Interviewer: How does a helical minibinder grip a surface made largely of loops, where exposed backbone and greasy side chains lie among charges? The target is a bacterial macro domain-containing protein: MQVHVALAEIFKLQVDAIVNPANSLGIMGGGTGGAIRRHGGDVIQHEAMSRSPIAVGAAIVTGPGALPCAHIIHAPTMEEPGMRIGAENVRRAARAALIASDRLQFKVIAFPGMGTDLGDVPMDEAARAIVEEIRAHKRPFPETIYLVDTSQDMVEMFEDALRNAQQNL

The starting binder is: MEDFKKKVDELAEKFDKVMKELFKKYGKNSKEVRKFIFSFAKDYLKIEEEALKSPEGKEPLKRFLKVMKPHLRLLLQ

Predicted starting complex, target first:
Amino acid sequence: MQVHVALAEIFKLQVDAIVNPANSLGIMGGGTGGAIRRHGGDVIQHEAMSRSPIAVGAAIVTGPGALPCAHIIHAPTMEEPGMRIGAENVRRAARAALIASDRLQFKVIAFPGMGTDLGDVPMDEAARAIVEEIRAHKRPFPETIYLVDTSQDMVEMFEDALRNAQQNL
Amino acid sequence: MEDFKKKVDELAEKFDKVMKELFKKYGKNSKEVRKFIFSFAKDYLKIEEEALKSPEGKEPLKRFLKVMKPHLRLLLQ
Repeated sequence: MQVHVALAEIFKLQVDAIVNPANSLGIMGGGTGGAIRRHGGDVIQHEAMSRSPIAVGAAIVTGPGALPCAHIIHAPTMEEPGMRIGAENVRRAARAALIASDRLQFKVIAFPGMGTDLGDVPMDEAARAIVEEIRAHKRPFPETIYLVDTSQDMVEMFEDALRNAQQNL
Repeated sequence: MEDFKKKVDELAEKFDKVMKELFKKYGKNSKEVRKFIFSFAKDYLKIEEEALKSPEGKEPLKRFLKVMKPHLRLLLQ
């Protein structure tokens, strides 16, 4: 598995799937979820909400609306919009997204920073949780993962987490 | 900001009342509750967008979510 980090807007990526750090209701308000809805259209939120509740630790896949990706993986980090969470919820959401990617044979996916906006998870803890789940994932798919964010601090935390995961293997 | 705060509190009271009535009459898995949740999402998104324009907007948003929390938790059970 190849892993790349970039300063980028996830909704612009032409990949098999992008991960939305969702809530269990499928409401796509602020942060990454809101950006995906605003740029891809309300149809994305309508589809996600029609399949709610989505358990933390589970994931669903919707179409991309107007976005250039092929699919959107909605992996809740929180039950309610704006709920404070811990790094374990980020870990569970990342694992669910990876399992969905393997089941659906997505070759290339992208993760954003997760839980760092209203979830109140420190960026370093979020990056570590995501990277550790990626490293623990031993299935054939996905083959390539992009870790992207619009915050330079989040990008640096992803890079740091990748370095530390290599040392612990 | 005080006008926004009043509007948010009034909307919270309205939603709390409607959710209680719909849960009692139809139950949490009903199409009536599902339809209301879509309406709630539209209004929540407007509130959130306005609230995020300034640091002072977070408090009305938190109060709105606190009122809605018991209803949302019932939906997730």

Designer: Its helix 2 lies across target I27, G29 and M49, while helix 3 meets target L25 and E80. Every structure and change in binding here is predicted, not measured. Each variant is compared with the template, the best design so far.

Interviewer: What does A41Y/E48F do in binder helix 2?

Designer: Predicted affinity is far lower, with no reliable pose. Binder A41 originally nestles against target I27 and M49, and binder E48 hydrogen-bonds to target G30's backbone. Aromatic rings may crowd either spot.

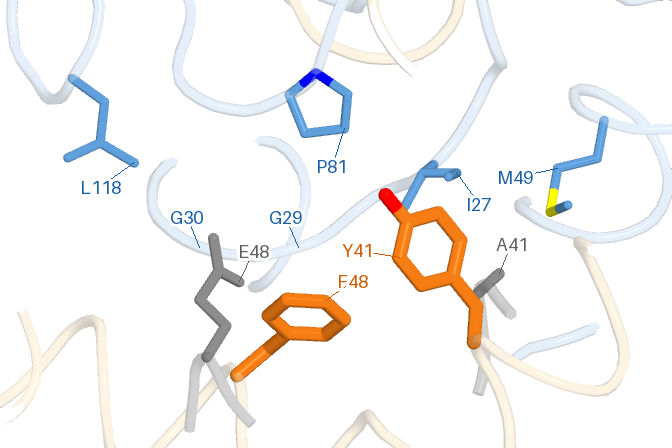
A41Y/E48F overlaid on the template's pose near target I27, G30 and M49, with old side chains gray, new ones orange and target residues blue. Only one of the repeated predictions is pictured each time, with dashes for its possible hydrogen bonds; some don't hold up in repeat predictions, and the text doesn't count them.

Interviewer: And L65Y/L72A, in helix 3?

Designer: It lowers predicted affinity. Tyrosine reaches target L118, but alanine gives up most of leucine's packing against target L25 and E80, which may outweigh that gain.

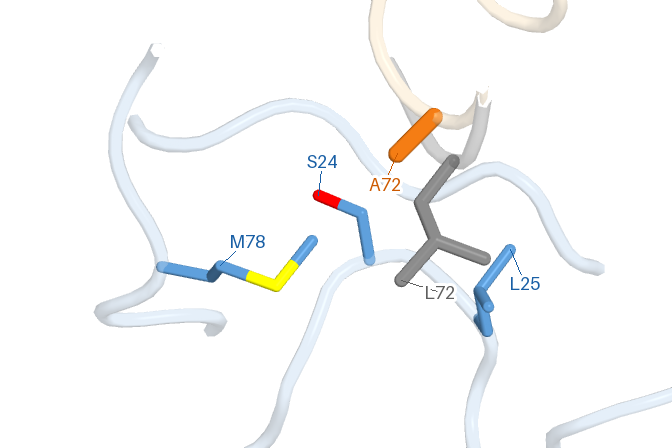
L72A near target S24, L25 and M78, with the old binder overlaid on the new pose.

Interviewer: What about E48K/R73A?

Designer: Predicted affinity falls sharply. Lysine cannot accept glutamate's hydrogen bond from target G30, while the removed arginine only grazes target E80. Without a dependable pose, the cause stays open.

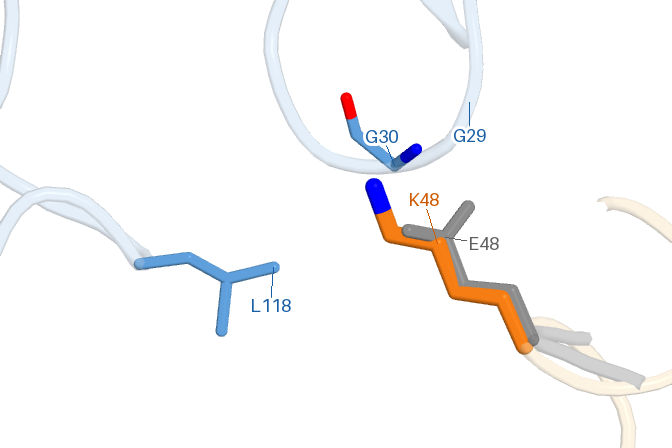
E48K overlaid on the template's pose beside target G29, G30 and L118.

Interviewer: How does R34G/A41D fare?

Designer: Much lower in predicted affinity, and its placement is uncertain. Glycine removes the side chain that hydrogen-bonds to target M49 and S52, and aspartate's charge probably suits the greasy target I27 and M49 poorly.

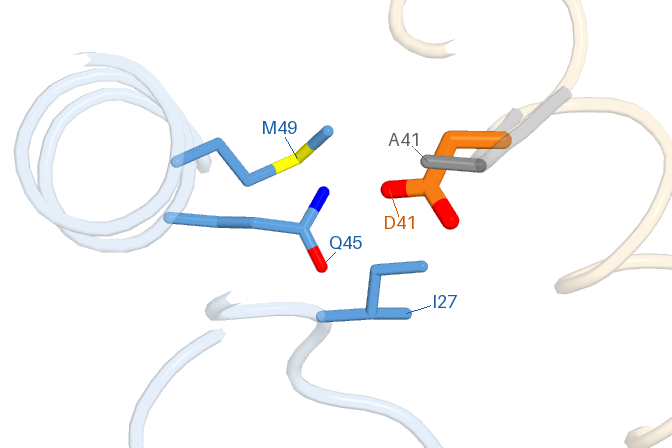
A41D overlaid on the template's pose near target I27, Q45 and M49.

Interviewer: And R34K/L65S?

Designer: Predicted affinity is far higher, and this becomes the template. Lysine hydrogen-bonds to the target backbone at M49 and S52, as arginine does, and adds S50. Where leucine only brushes target P81, serine bonds to the backbone of target P81 and M83. Both plausibly satisfy exposed polar groups, though neither swap is isolated.

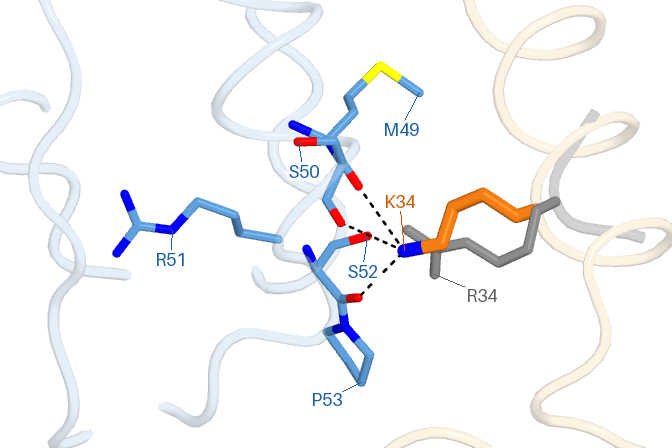
R34K beside target M49, S50 and S52.

Interviewer: What comes of L45N/L75N?

Designer: A large drop in predicted affinity. Binder N45 still rests on target G29 and R37 and hydrogen-bonds to target Q45, but binder N75 abandons leucine's contact with target P53. Losing that nonpolar patch may be the cost.

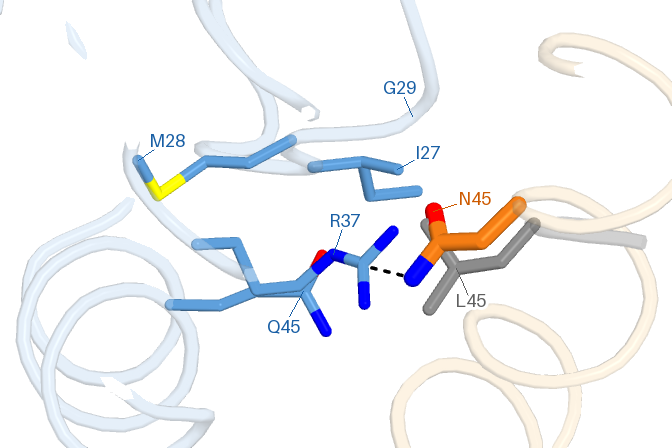
L45N among target G29, R37 and Q45.

Interviewer: What about E49D/K69R?

Designer: Predicted affinity is about the same. The shorter aspartate loses a salt bridge to target R37, while arginine gains one to target E80, perhaps an even trade.

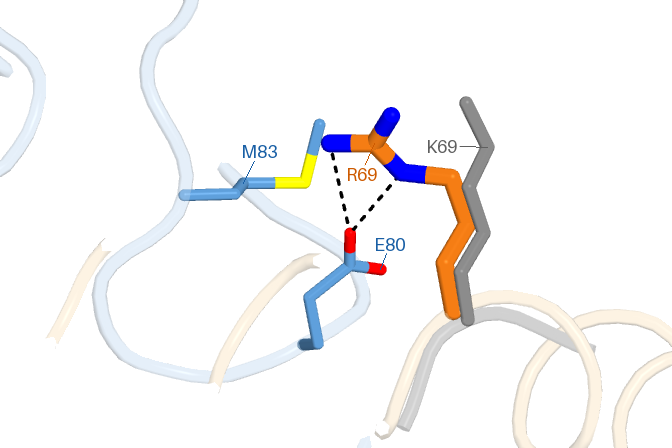
K69R near target E80 and M83.

Interviewer: And L72F/L75E?

Designer: Predicted affinity is much lower, and no trustworthy pose emerges. Phenylalanine may be too bulky for leucine's place against target L25 and E80, and glutamate brings charge where leucine meets target P53.

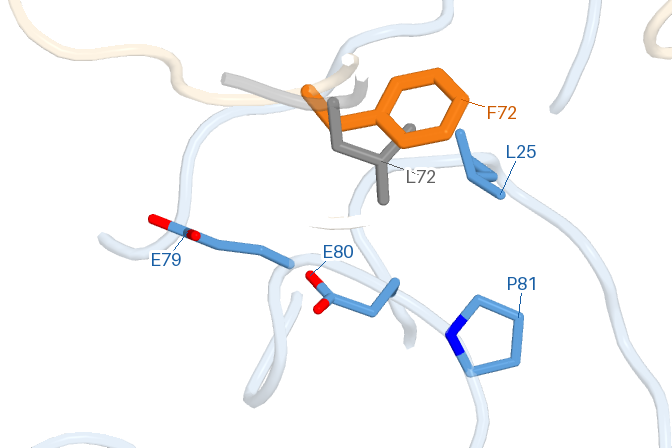
L72F near target L25, E79 and E80.

Interviewer: What does L72V do alone?

Designer: It raises predicted affinity and joins the template. Valine keeps leucine's contacts with target L25 and E80 and adds E79, suggesting that its compact, branched shape fits these loops better.

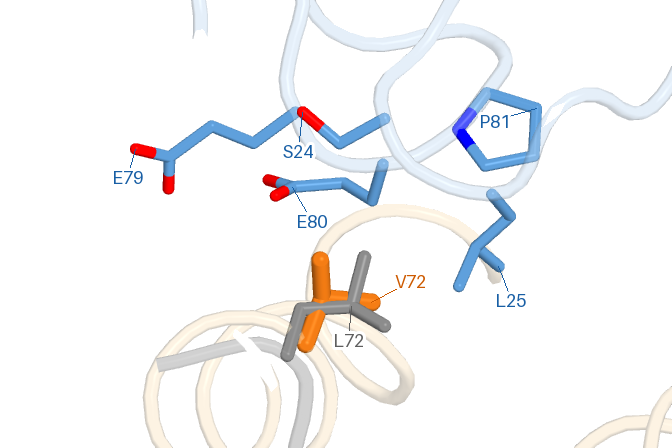
L72V among target L25, E79 and E80.

Interviewer: How about I37L/F38L, in helix 2?

Designer: Predicted affinity hardly moves. Binder position 37 only skims target M49 either way. Binder L38 loses the ring's contacts with target H46 and S50 but keeps M49, which may suffice.

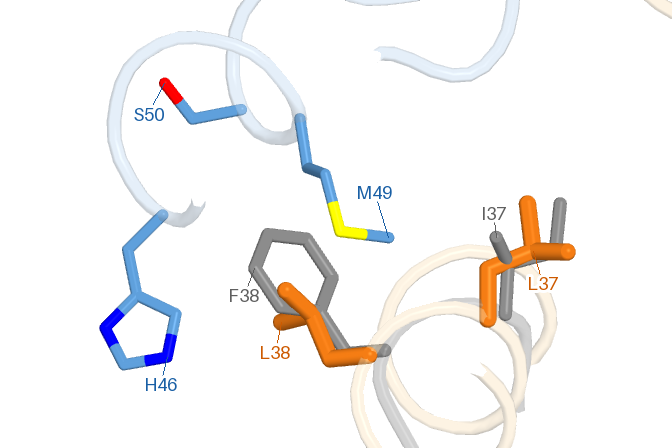
I37L/F38L beside target H46, M49 and S50.

Interviewer: And F40L/E48G?

Designer: Far lower predicted affinity, without a convincing pose. The swaps remove the ring lying on target I27 and the side chain reaching target G29, G30 and L118. Glycine may also loosen the helix.

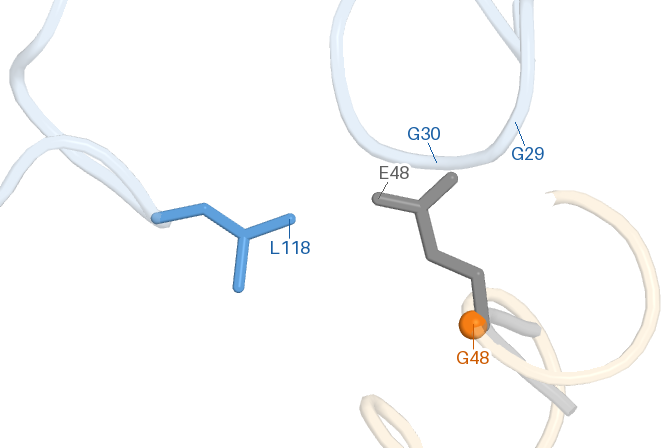
E48G overlaid on the template's pose near target G29, G30 and L118.

Interviewer: What happens with S65H/V72E?

Designer: Predicted affinity drops steeply, and the binder shifts. Histidine meets target L118 instead of bonding to the P81 and M83 backbone. Glutamate keeps target L25 but leaves E79 and E80 for M78, possibly through charge repulsion.

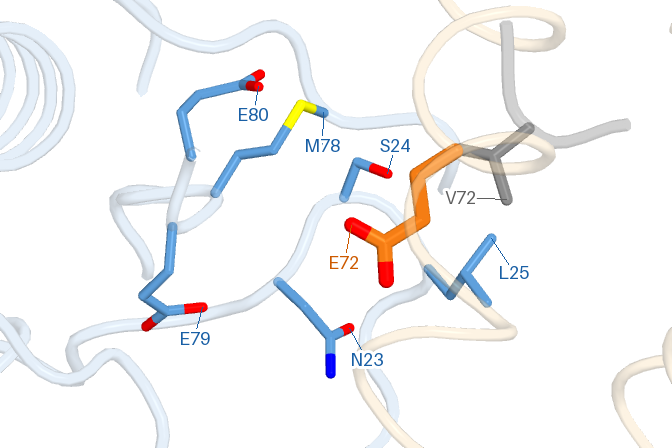
V72E near target L25, M78, E79 and E80.

Interviewer: And A41L/E48L?

Designer: This variant is far lower in predicted affinity, with no credible placement. Leucine may overfill alanine's space by target I27 and M49, and it cannot make glutamate's hydrogen bond to target G30.

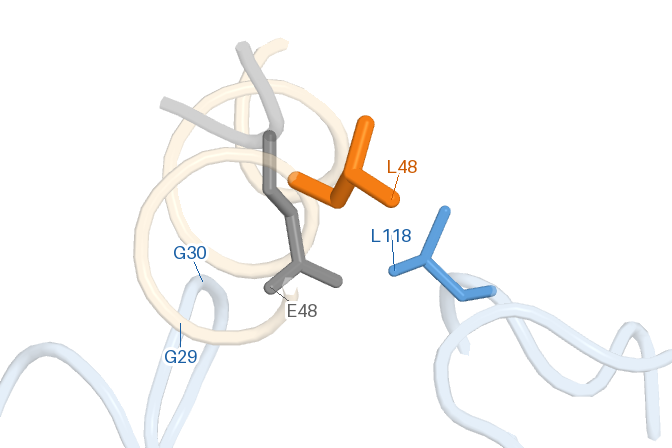
E48L overlaid on the template's pose beside target G29, G30 and L118.

Interviewer: What about E48R alone?

Designer: Predicted affinity is essentially unchanged. Arginine lies along target G29, G30 and L118 without glutamate's hydrogen bond. So neither that bond nor the negative charge appears essential, and the earlier losses may owe something to the partner swaps.

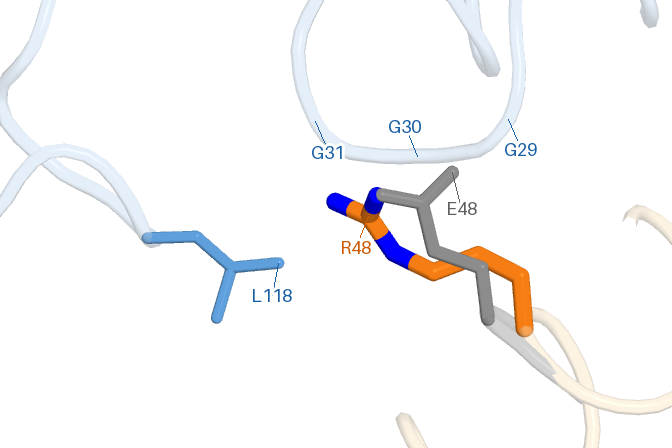
E48R beside target G29, G30 and L118.

Interviewer: And L76H, near the binder's tip?

Designer: It leaves predicted affinity roughly level. Histidine retains leucine's packing against target P53 and A55 and hydrogen-bonds to target S24, perhaps offsetting lost contact with target E79.

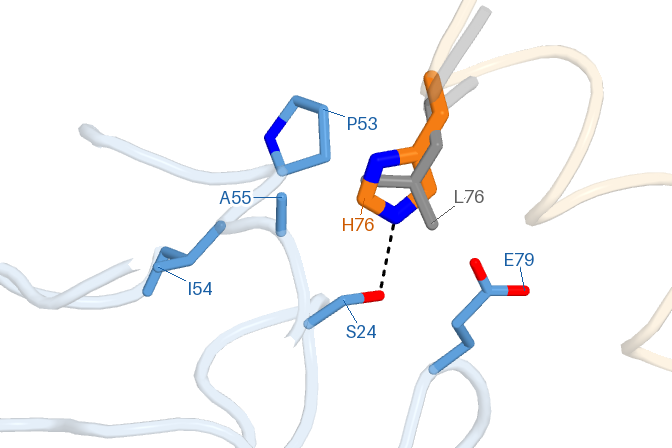
L76H among target S24, P53 and A55.

Interviewer: How does E48V/S65D do?

Designer: Predicted affinity is much lower. Valine scarcely reaches target G29 and G30, and aspartate loses serine's backbone bonds to target P81 and M83. Either loss could matter.

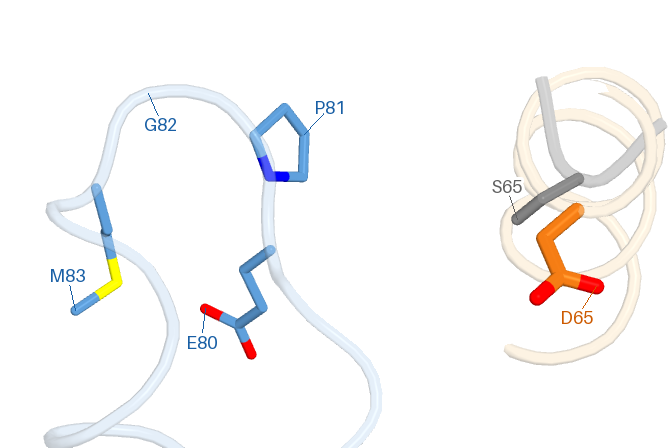
S65D near target P81, G82 and M83.

Interviewer: And K34L/L76A?

Designer: That lowers predicted affinity greatly. Leucine cannot make lysine's hydrogen bonds to the target backbone, and alanine trades packing against target S24, P53, A55 and E79 for a faint touch on P53.

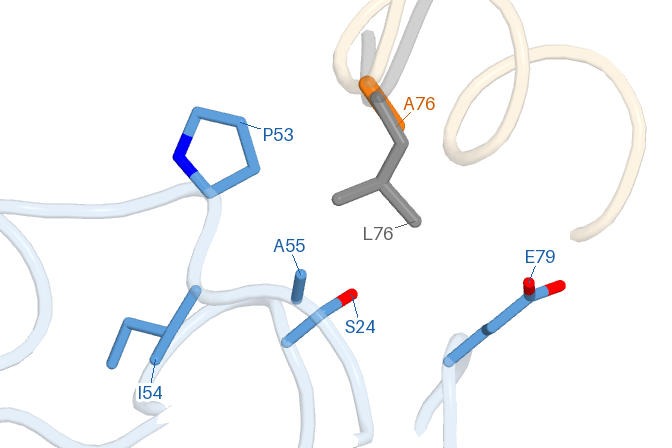
L76A near target S24, P53, A55 and E79.

Interviewer: What about L45N/K62Y?

Designer: Predicted affinity is higher, and both swaps enter the template. Tyrosine gives up lysine's salt bridge to target D120, keeps the backbone bond to target L118, and spreads over target G82, M83 and R84. Asparagine again bonds to target Q45. The broad ring contact may help, but neither swap is tested alone.

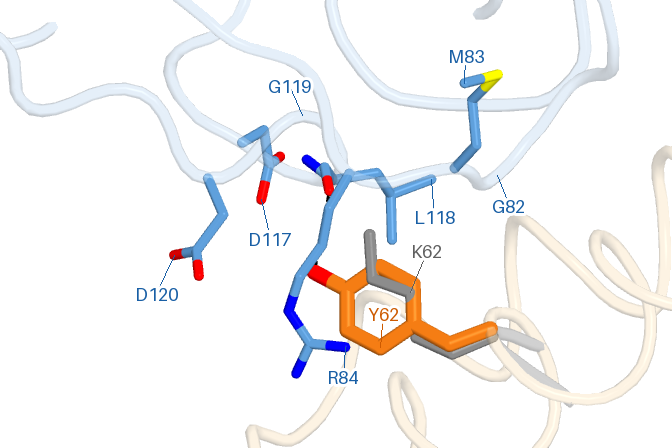
K62Y among target G82, M83, R84, L118 and D120.

Interviewer: Which design is best overall?

Designer: The one carrying R34K/L45N/K62Y/L65S/L72V, with a confidently modelled interface and far higher predicted affinity than the start: MEDFKKKVDELAEKFDKVMKELFKKYGKNSKEVKKFIFSFAKDYNKIEEEALKSPEGKEPLYRFSKVMKPHVRLLLQ

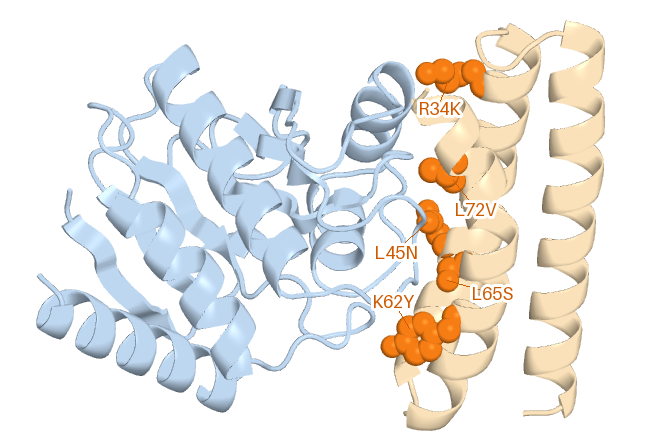
The final complex, with the target pale blue, the binder pale orange and side chains that differ from the start as orange spheres.

Interviewer: What does this target want from a binder?

Designer: The predictions favor hydrogen bonds to exposed backbone, combined with closely fitted nonpolar packing. On binder helix 2, that means lysine at 34 for the backbone around target S50, a hydrophobic residue at 38, and small A41 flanked by aromatic F40 and Y44 over target I27. Binder N45 bonds to target Q45, and binder E49 pairs with target R37 and R38. Binder position 48 accepts glutamate or arginine.

On helix 3, they favor tyrosine at 62 and serine at 65 against the loop around target G82, compact valine at 72 by target L25, and leucines at 75 and 76 over target P53, with histidine tolerated at 76.

They disfavor variants with bulk or charge at binder position 41, acids at 65, 72 or 75, or the side-chain contacts stripped from 34, 48, 72 or 76. Those warnings all come from paired swaps, so each is an inference about the individual position.